The starting design was an 89-residue helical minibinder that laid its first helix across the strands and loops of a C-type lysozyme inhibitor domain-containing protein from Methylobacteriaceae.

Target: MMKHFVAAIMMISAMPVQADVYRYTCRVDGKSLAVRIDDARKTLRWRNKTYAITVQEDCAKFGWRATRPGEAFDFCTATQGYADFQQGDRLIQCDQDR

Starting binder: SAREARYEAQKKRYLDDLLKRVREADKLTREEREEVLQNLLELEAKIKFALKAAIKLGQPDAIAVYERLLEDVREAIREMARILAESAA

Computed backbone of the complex, before any changes:
């Protein structure tokens, strides 16, 4: 019997199985493009690139700083599924997928 | 800067959304009212931090914006707390 420490089992039970993935549809030049955030893996995918994410405290509600070599932006969420981020001089506006 | 202006605008927009929920509190459940109050408290903390930073950097336009937002969020907090207290009676 391996009661060992049911600790391993308890850790699995405590792990987030819920909503660690957030999906947004963003508008750029009349096109709809996806943002996918995996908060468990700490990644954000945008335009076929993978960014590492960390918490961004300057967002009004919550959000993430997304980074790659030579490239960074702040993805900030708000109420009712709205989010946006600045890339270059462009503000990209997004809505959470239902 | 443009980045700082964006964050100011975000806080204003979020507060405006929360204020709308305060004005329509009679349509919210008690749990939703408590959530609105908690969100207002968290936003107040962020506005206070932003105001402290603007003062330290000597940014008078930002100070004025955050002082106004702080007044507004505090009024909303008082109103939601009052509504929750009265609905418990």
């Amino acid at each position: 019997m391996m009661k060992h420490f049911v600790a391993a089992i308890m850790m699995i039970s405590a792990m987030p199985v819920q909503a660690d993935v957030y999906r947004y549809t963003c508008r750029v030049d009349g096109k709809s493009l996806a943002v996918r955030i995996d908060d468990a893996r700490k990644t954000l995918r945008w335009r076929n690139k993978t960014y590492a994410i960390t918490v961004q405290e300057d967002c009004a509600k919550f959000g993430w700083r997304a980074t790659r070599p030579g490239e960074a932006f702040d993805f900030c969420t708000a109420t009712q599924g709205y989010a946006d981020f600045q890339q270059g001089d462009r503000l990209i506006q997004c809505d959470q997928d239902r | 800067s443009a980045r700082e202006a964006r964050y100011e605008a975000q806080k204003k927009r979020y507060l405006d959304d929360l204020l709308k929920r305060v004005r329509e509190a009679d349509k919210l459940t008690r749990e939703e009212r408590e959530e609105v109050l908690q969100n207002l408290l968290e936003l107040e903390a962020k506005i206070k931090f932003a105001l402290k930073a603007a003062i330290k950097l000597g940014q008078p336009d930002a100070i004025a914006v955050y002082e106004r937002l702080l007044e507004d969020v505090r009024e909303a907090i008082r109103e939601m707390a009052r509504i929750l207290a009265e609905s418990a009676a």

All structures and binding effects here were computed, not measured, and may be mistaken.

Along helix 1, binder R3 and R6 formed salt bridges with target D74 and D84, respectively. Binder Y7, Q10, K11 and Y14 lined the target's E57 to K61 loop, R13 lay against target Y82, and D17 met target T79. From helix 2, binder K46 hydrogen-bonded to that loop's backbone.

Y7I+F49K was assessed, and the binder was predicted to outperform the starting design. Isoleucine gave up the tyrosine's hydrogen bond to target D74 but rested against D58 and D74. K49 grazed target E57, a complementary charge, where phenylalanine had no steady partner. Elsewhere, binder L43 and K46 settled against target A60 and Y14 against target A78, while R6 lost its salt bridge. Neither substitution could be credited alone, and both were carried forward in the incumbent, the best design so far.

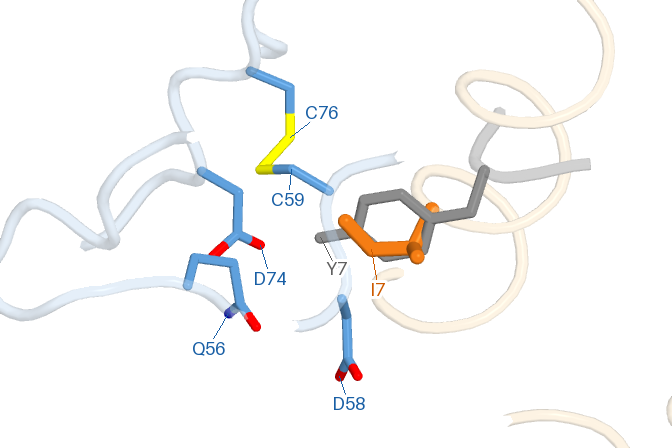
Y7I beside target D58, C59 and D74, with the old side chain gray, the new one orange and target residues blue. These views use one predicted model apiece and draw its polar contacts as dashes; a bond that most other predictions lack is treated as absent in the text.

Y14D greatly weakened predicted binding. The tyrosine had spanned target A60, K61, A78 and T79, and the mutant could not be placed with confidence. A short, charged aspartate probably could not replace a ring covering so much surface.

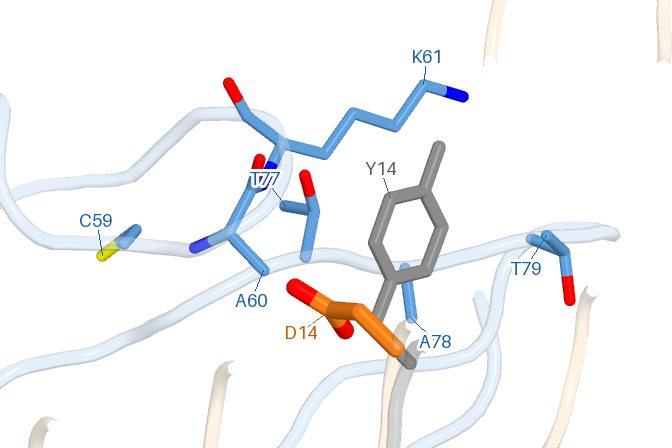
Y14D with target A60, K61, A78 and T79.

Against the incumbent, the R3N+R13K mutant lost on predicted affinity. Binder position 3 exchanged a salt bridge to target D58 for a hydrogen bond to D74, and position 13 lost its salt bridge to target D84. Binder R6 gained backbone hydrogen bonds, but packing on target A60 and A78 thinned. The missing charge pairs may explain the decline, although the substitutions were not separated.

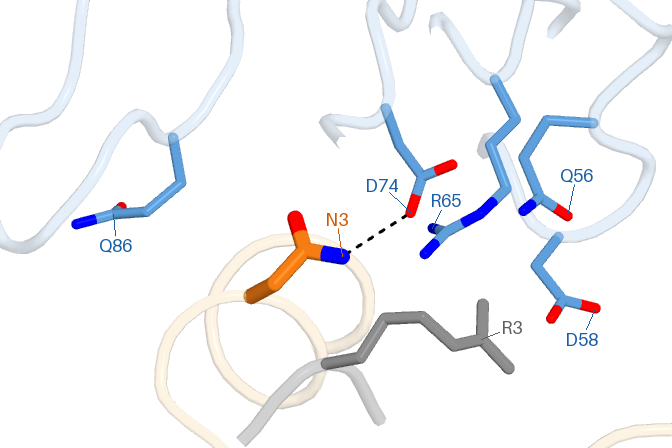
R3N near target D58, R65 and D74.

The binder with K11I was expected to bind far less avidly than the incumbent. Lysine had hydrogen-bonded to the backbone of target D58 and leaned on A60. No reliable arrangement emerged with isoleucine, whose branching near the backbone may fit poorly against this loop.

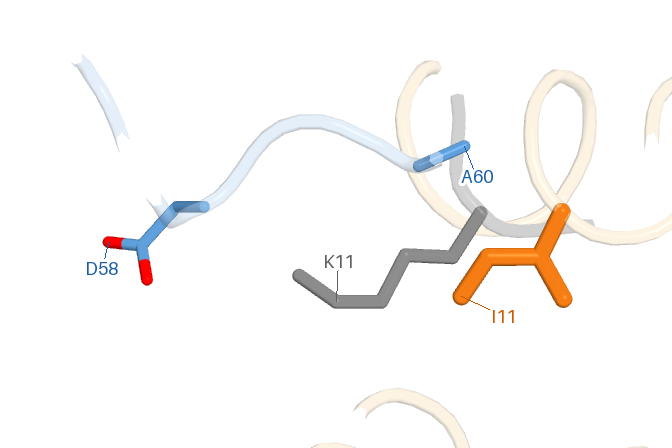
K11I beside target D58 and A60.

When Q10F was assessed, the modelled binder fell far short of the incumbent. Glutamine had lain against target C76 and hydrogen-bonded to the backbone of A60 and T77. Phenylalanine is bulkier and cannot make those bonds, a plausible reason why its binding mode was uncertain.

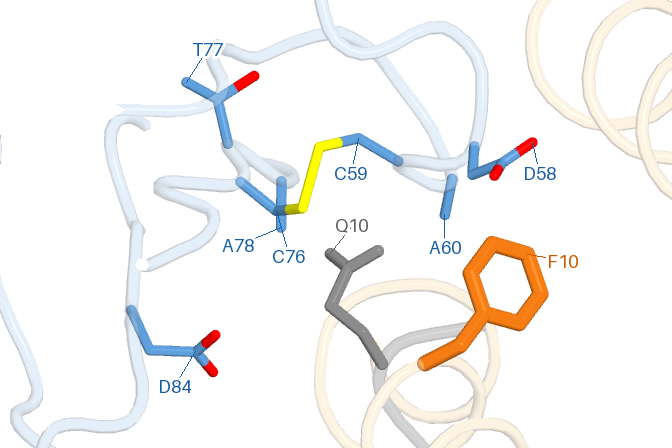
Q10F among target A60, C76 and T77.

K46E weakened predicted binding. Lysine had hydrogen-bonded to the backbone of target E57, C59 and K61, whereas the mutant's placement was unresolved. An ammonium group suits backbone carbonyls, and glutamate offers them no donor while bringing negative charge to an acidic loop.

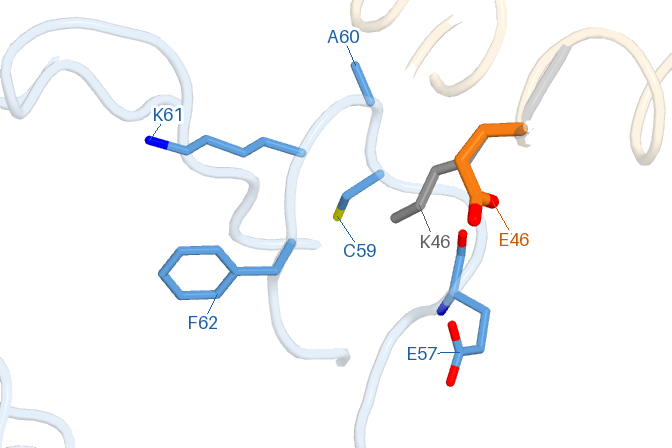
K46E facing target E57, C59 and K61.

The I7W+K11I mutant lost heavily to the incumbent on computed affinity. The original residues had touched target D58, A60 and D74, but their replacements could not be located reliably. Because K11I alone had already cost a great deal, the result said little about tryptophan.

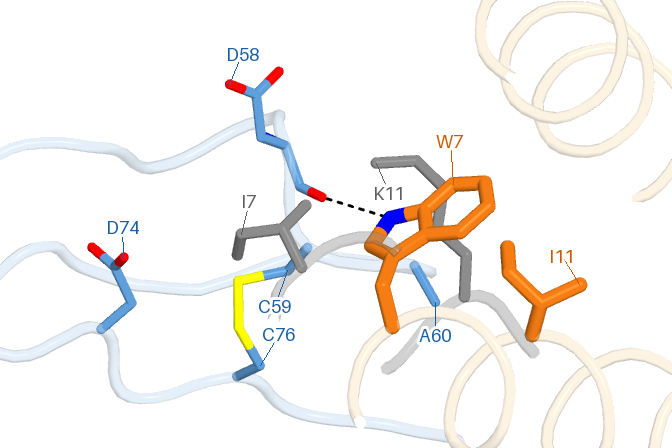
I7W+K11I with target D58, A60 and D74.

With K11H, the binder was expected to bind about as avidly as the incumbent, which kept its lysine. Histidine preserved the packing on target A60 but not the hydrogen bond to D58, while binder R6 and R13 gained contacts with target D84 and Y82. That bond therefore seemed dispensable, suggesting that isoleucine's difficulty had been its shape.

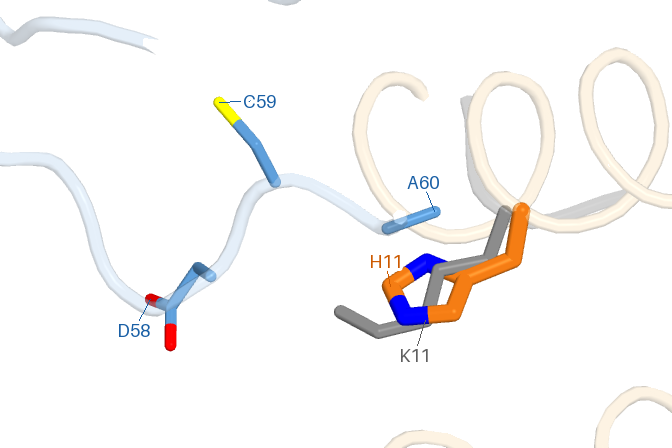
K11H next to target D58, C59 and A60.

On assessment, R6W+Q10F was predicted to underperform the incumbent by a wide margin. Binder R6 had rested on target Q86, and Q10 had linked target A60 and T77. The mutant complex was poorly defined, but Q10F could account for that, leaving tryptophan's effect unknown.

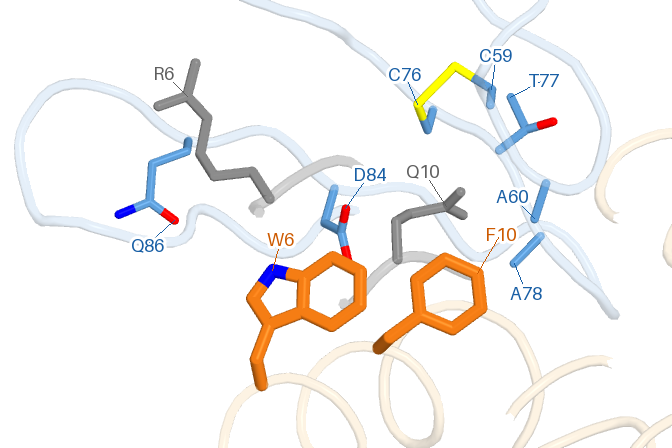
R6W+Q10F near target A60, C76, T77 and Q86.

K46I weakened binding in the prediction and left the binder's position in doubt. Isoleucine might mimic the lysine's packing on target A60, but it could not donate hydrogen bonds to the loop backbone. Hydrophobic contact alone appeared insufficient.

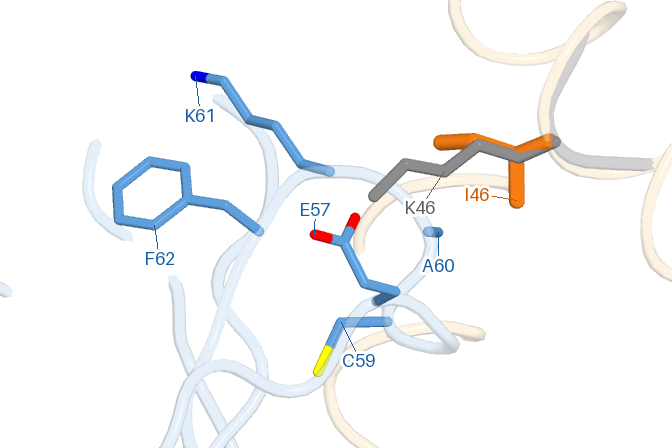
K46I beside target E57, C59, A60 and K61.

Against the incumbent, D17P+R21L lost substantially on predicted affinity. Binder D17 had only brushed target A78 and T79, and R21 target Q80, so the old contacts did not explain the loss, and no new ones could be trusted. Proline may have distorted helix 1, although it was not tested alone.

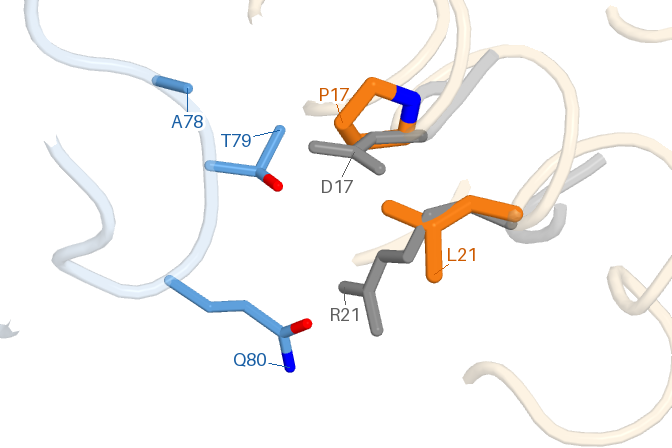
D17P+R21L with target A78, T79 and Q80.

The K46Y binder was expected to hold the target much less avidly than the incumbent, and it found no convincing fit. Tyrosine can donate a hydrogen bond, but a hydroxyl on a rigid ring probably could not reproduce lysine's hold on the backbone of target E57, C59 and K61.

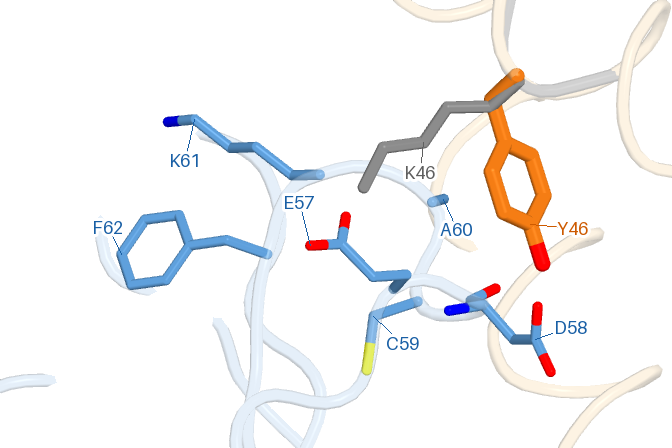
K46Y alongside target residues E57 to F62.

K46Q was assessed, and the modelled binder greatly underperformed the incumbent, with no dependable geometry. Even a flexible, neutral donor did not replace lysine at the target loop, which pointed to a need for its charge and reach. The contacts did not explain why glutamine fared worse than glutamate.

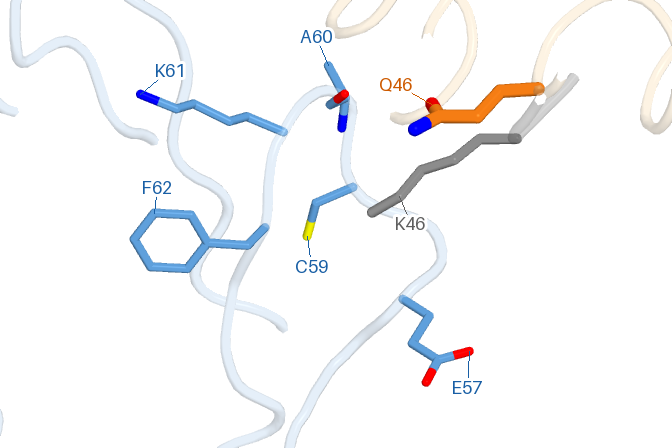
K46Q near target E57, C59 and K61.

R3W+Y14M sharply weakened computed binding. The pair removed both the arginine that had paired with target D58 and the ring that had covered target A60, K61, A78 and T79. Either loss could have mattered, and the mutant's structure was too uncertain to distinguish them.

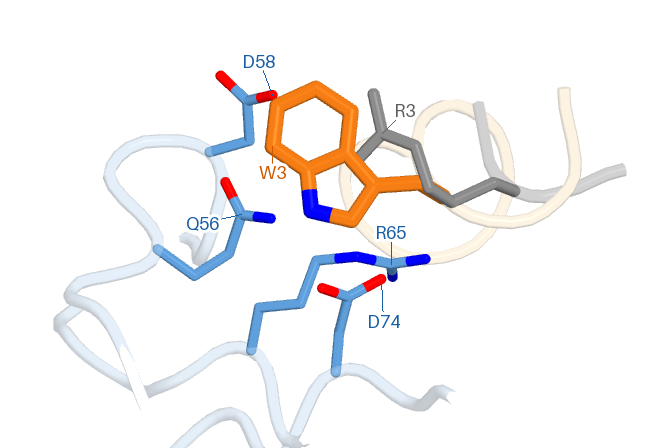
R3W among target Q56, D58, R65 and D74.

Against the incumbent, the R6F mutant won by a large margin on predicted affinity. Arginine had rested only on target Q86, whereas phenylalanine nestled against target D74, C76, D84, F85, Q86 and L91. Despite its aspartates, this patch of strands offered nonpolar surface, which a flat ring probably buried better than a flexible, charged chain. R6F was carried forward into the new incumbent.

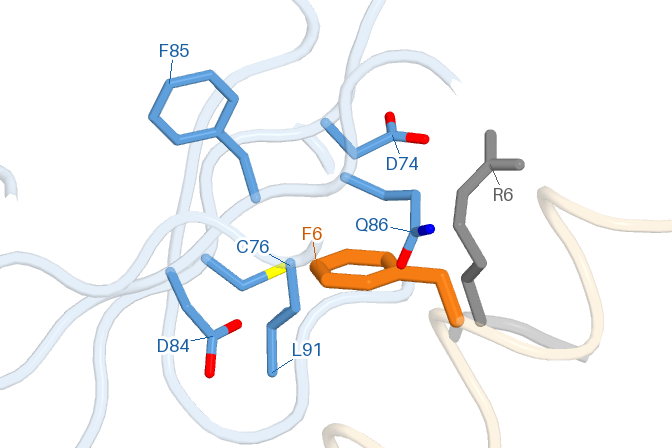
R6F with target D74, C76, D84, F85, Q86 and L91.

The binder with F6Q+L43D was expected to bind far less avidly than this incumbent, and it could not be seated confidently. Glutamine removed the ring from the strand patch, while aspartate put a charge where leucine had touched target A60. Both plausibly sacrificed nonpolar packing, in unknown shares.

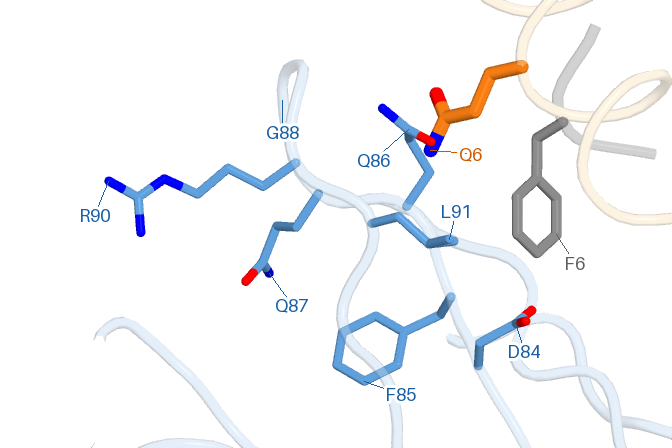
F6Q beside target D84, F85, Q86 and L91.

When D17E was assessed, the binder was predicted to perform much like the incumbent. Aspartate had packed against target T79 and hydrogen-bonded to it. The longer glutamate kept a hydrogen bond and traded the packing for a bond to that residue's backbone. The exchange appeared even, and D17 was retained.

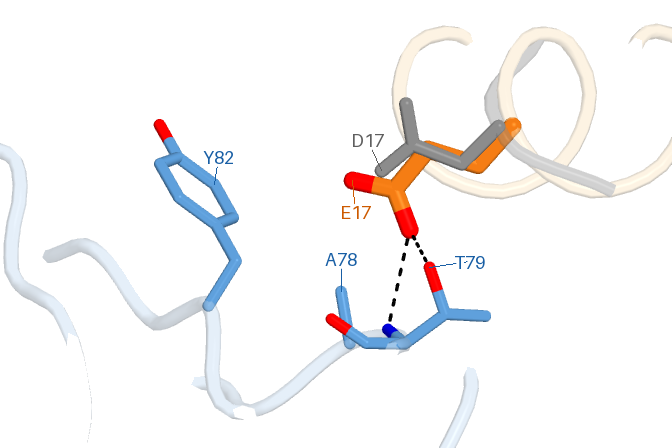
D17E near target A78, T79 and Y82.

I7N+Y14W greatly weakened modelled binding and left the interface undefined. Asparagine replaced a nonpolar contact on target D58 and is less suited to helices, while tryptophan may have been too large for the tyrosine's place between target A60 and T79. Neither explanation was tested separately.

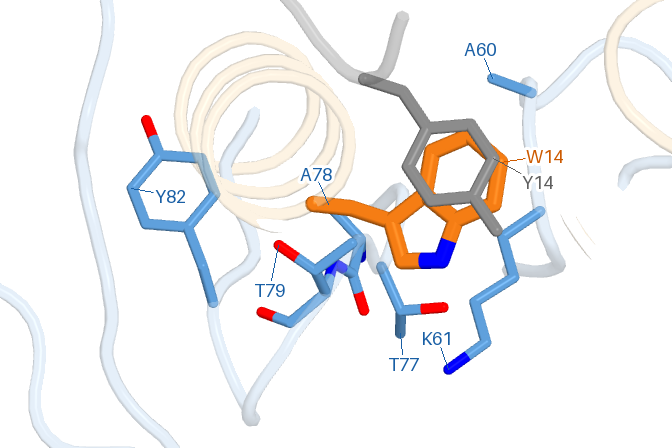
Y14W among target A60, K61, A78 and T79.

Against the incumbent, R3N+K46V lost heavily on predicted affinity, with no trustworthy placement. Asparagine could not keep the arginine's salt bridges to target D58 and D74, nor valine the lysine's hydrogen bonds to the target loop. The result agreed with earlier losses involving these positions without isolating either.

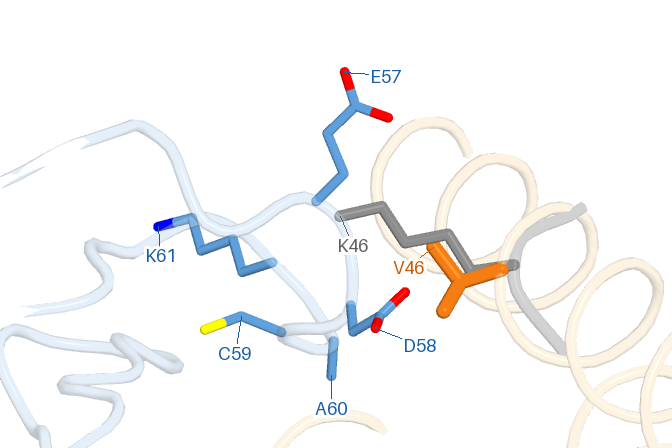
K46V facing target residues E57 to K61.

The best design overall carried R6F+Y7I+F49K and was predicted to bind far better than the start.

Final binder: SAREAFIEAQKKRYLDDLLKRVREADKLTREEREEVLQNLLELEAKIKKALKAAIKLGQPDAIAVYERLLEDVREAIREMARILAESAA

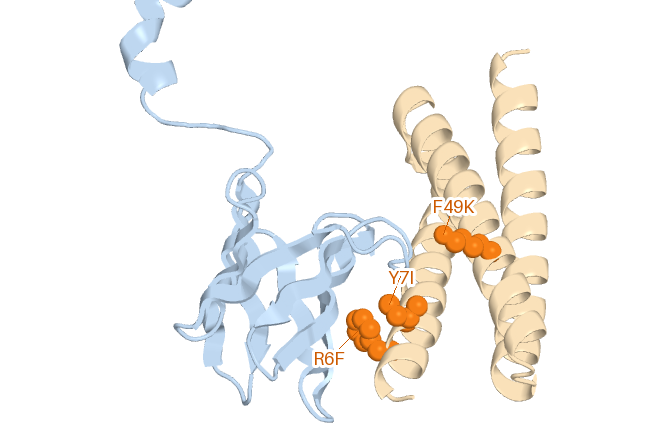
The final complex, with the target pale blue, the binder pale orange and side chains that differ from the start as orange spheres.

Taken together, the predictions favored phenylalanine at binder position 6, on the target strands around C76, F85 and L91, and tyrosine at position 14, between target A60 and T79. They also favored side chains able to bond to the target's backbone, namely glutamine at binder position 10 and lysine at 46, where every replacement fared worse.

Around this core, the preferred binder had R3, R13 and K49 paired with target carboxylates, I7 against target D58 and L43 against target A60, although none of these was varied alone. Binder position 11 accepted lysine or histidine, and position 17 either acidic residue. The predictions disfavored phenylalanine at 10, isoleucine at 11 and aspartate at 14. On the weaker evidence of paired substitutions, they also argued against proline within helix 1 and polar side chains at binder positions 6, 7 and 43.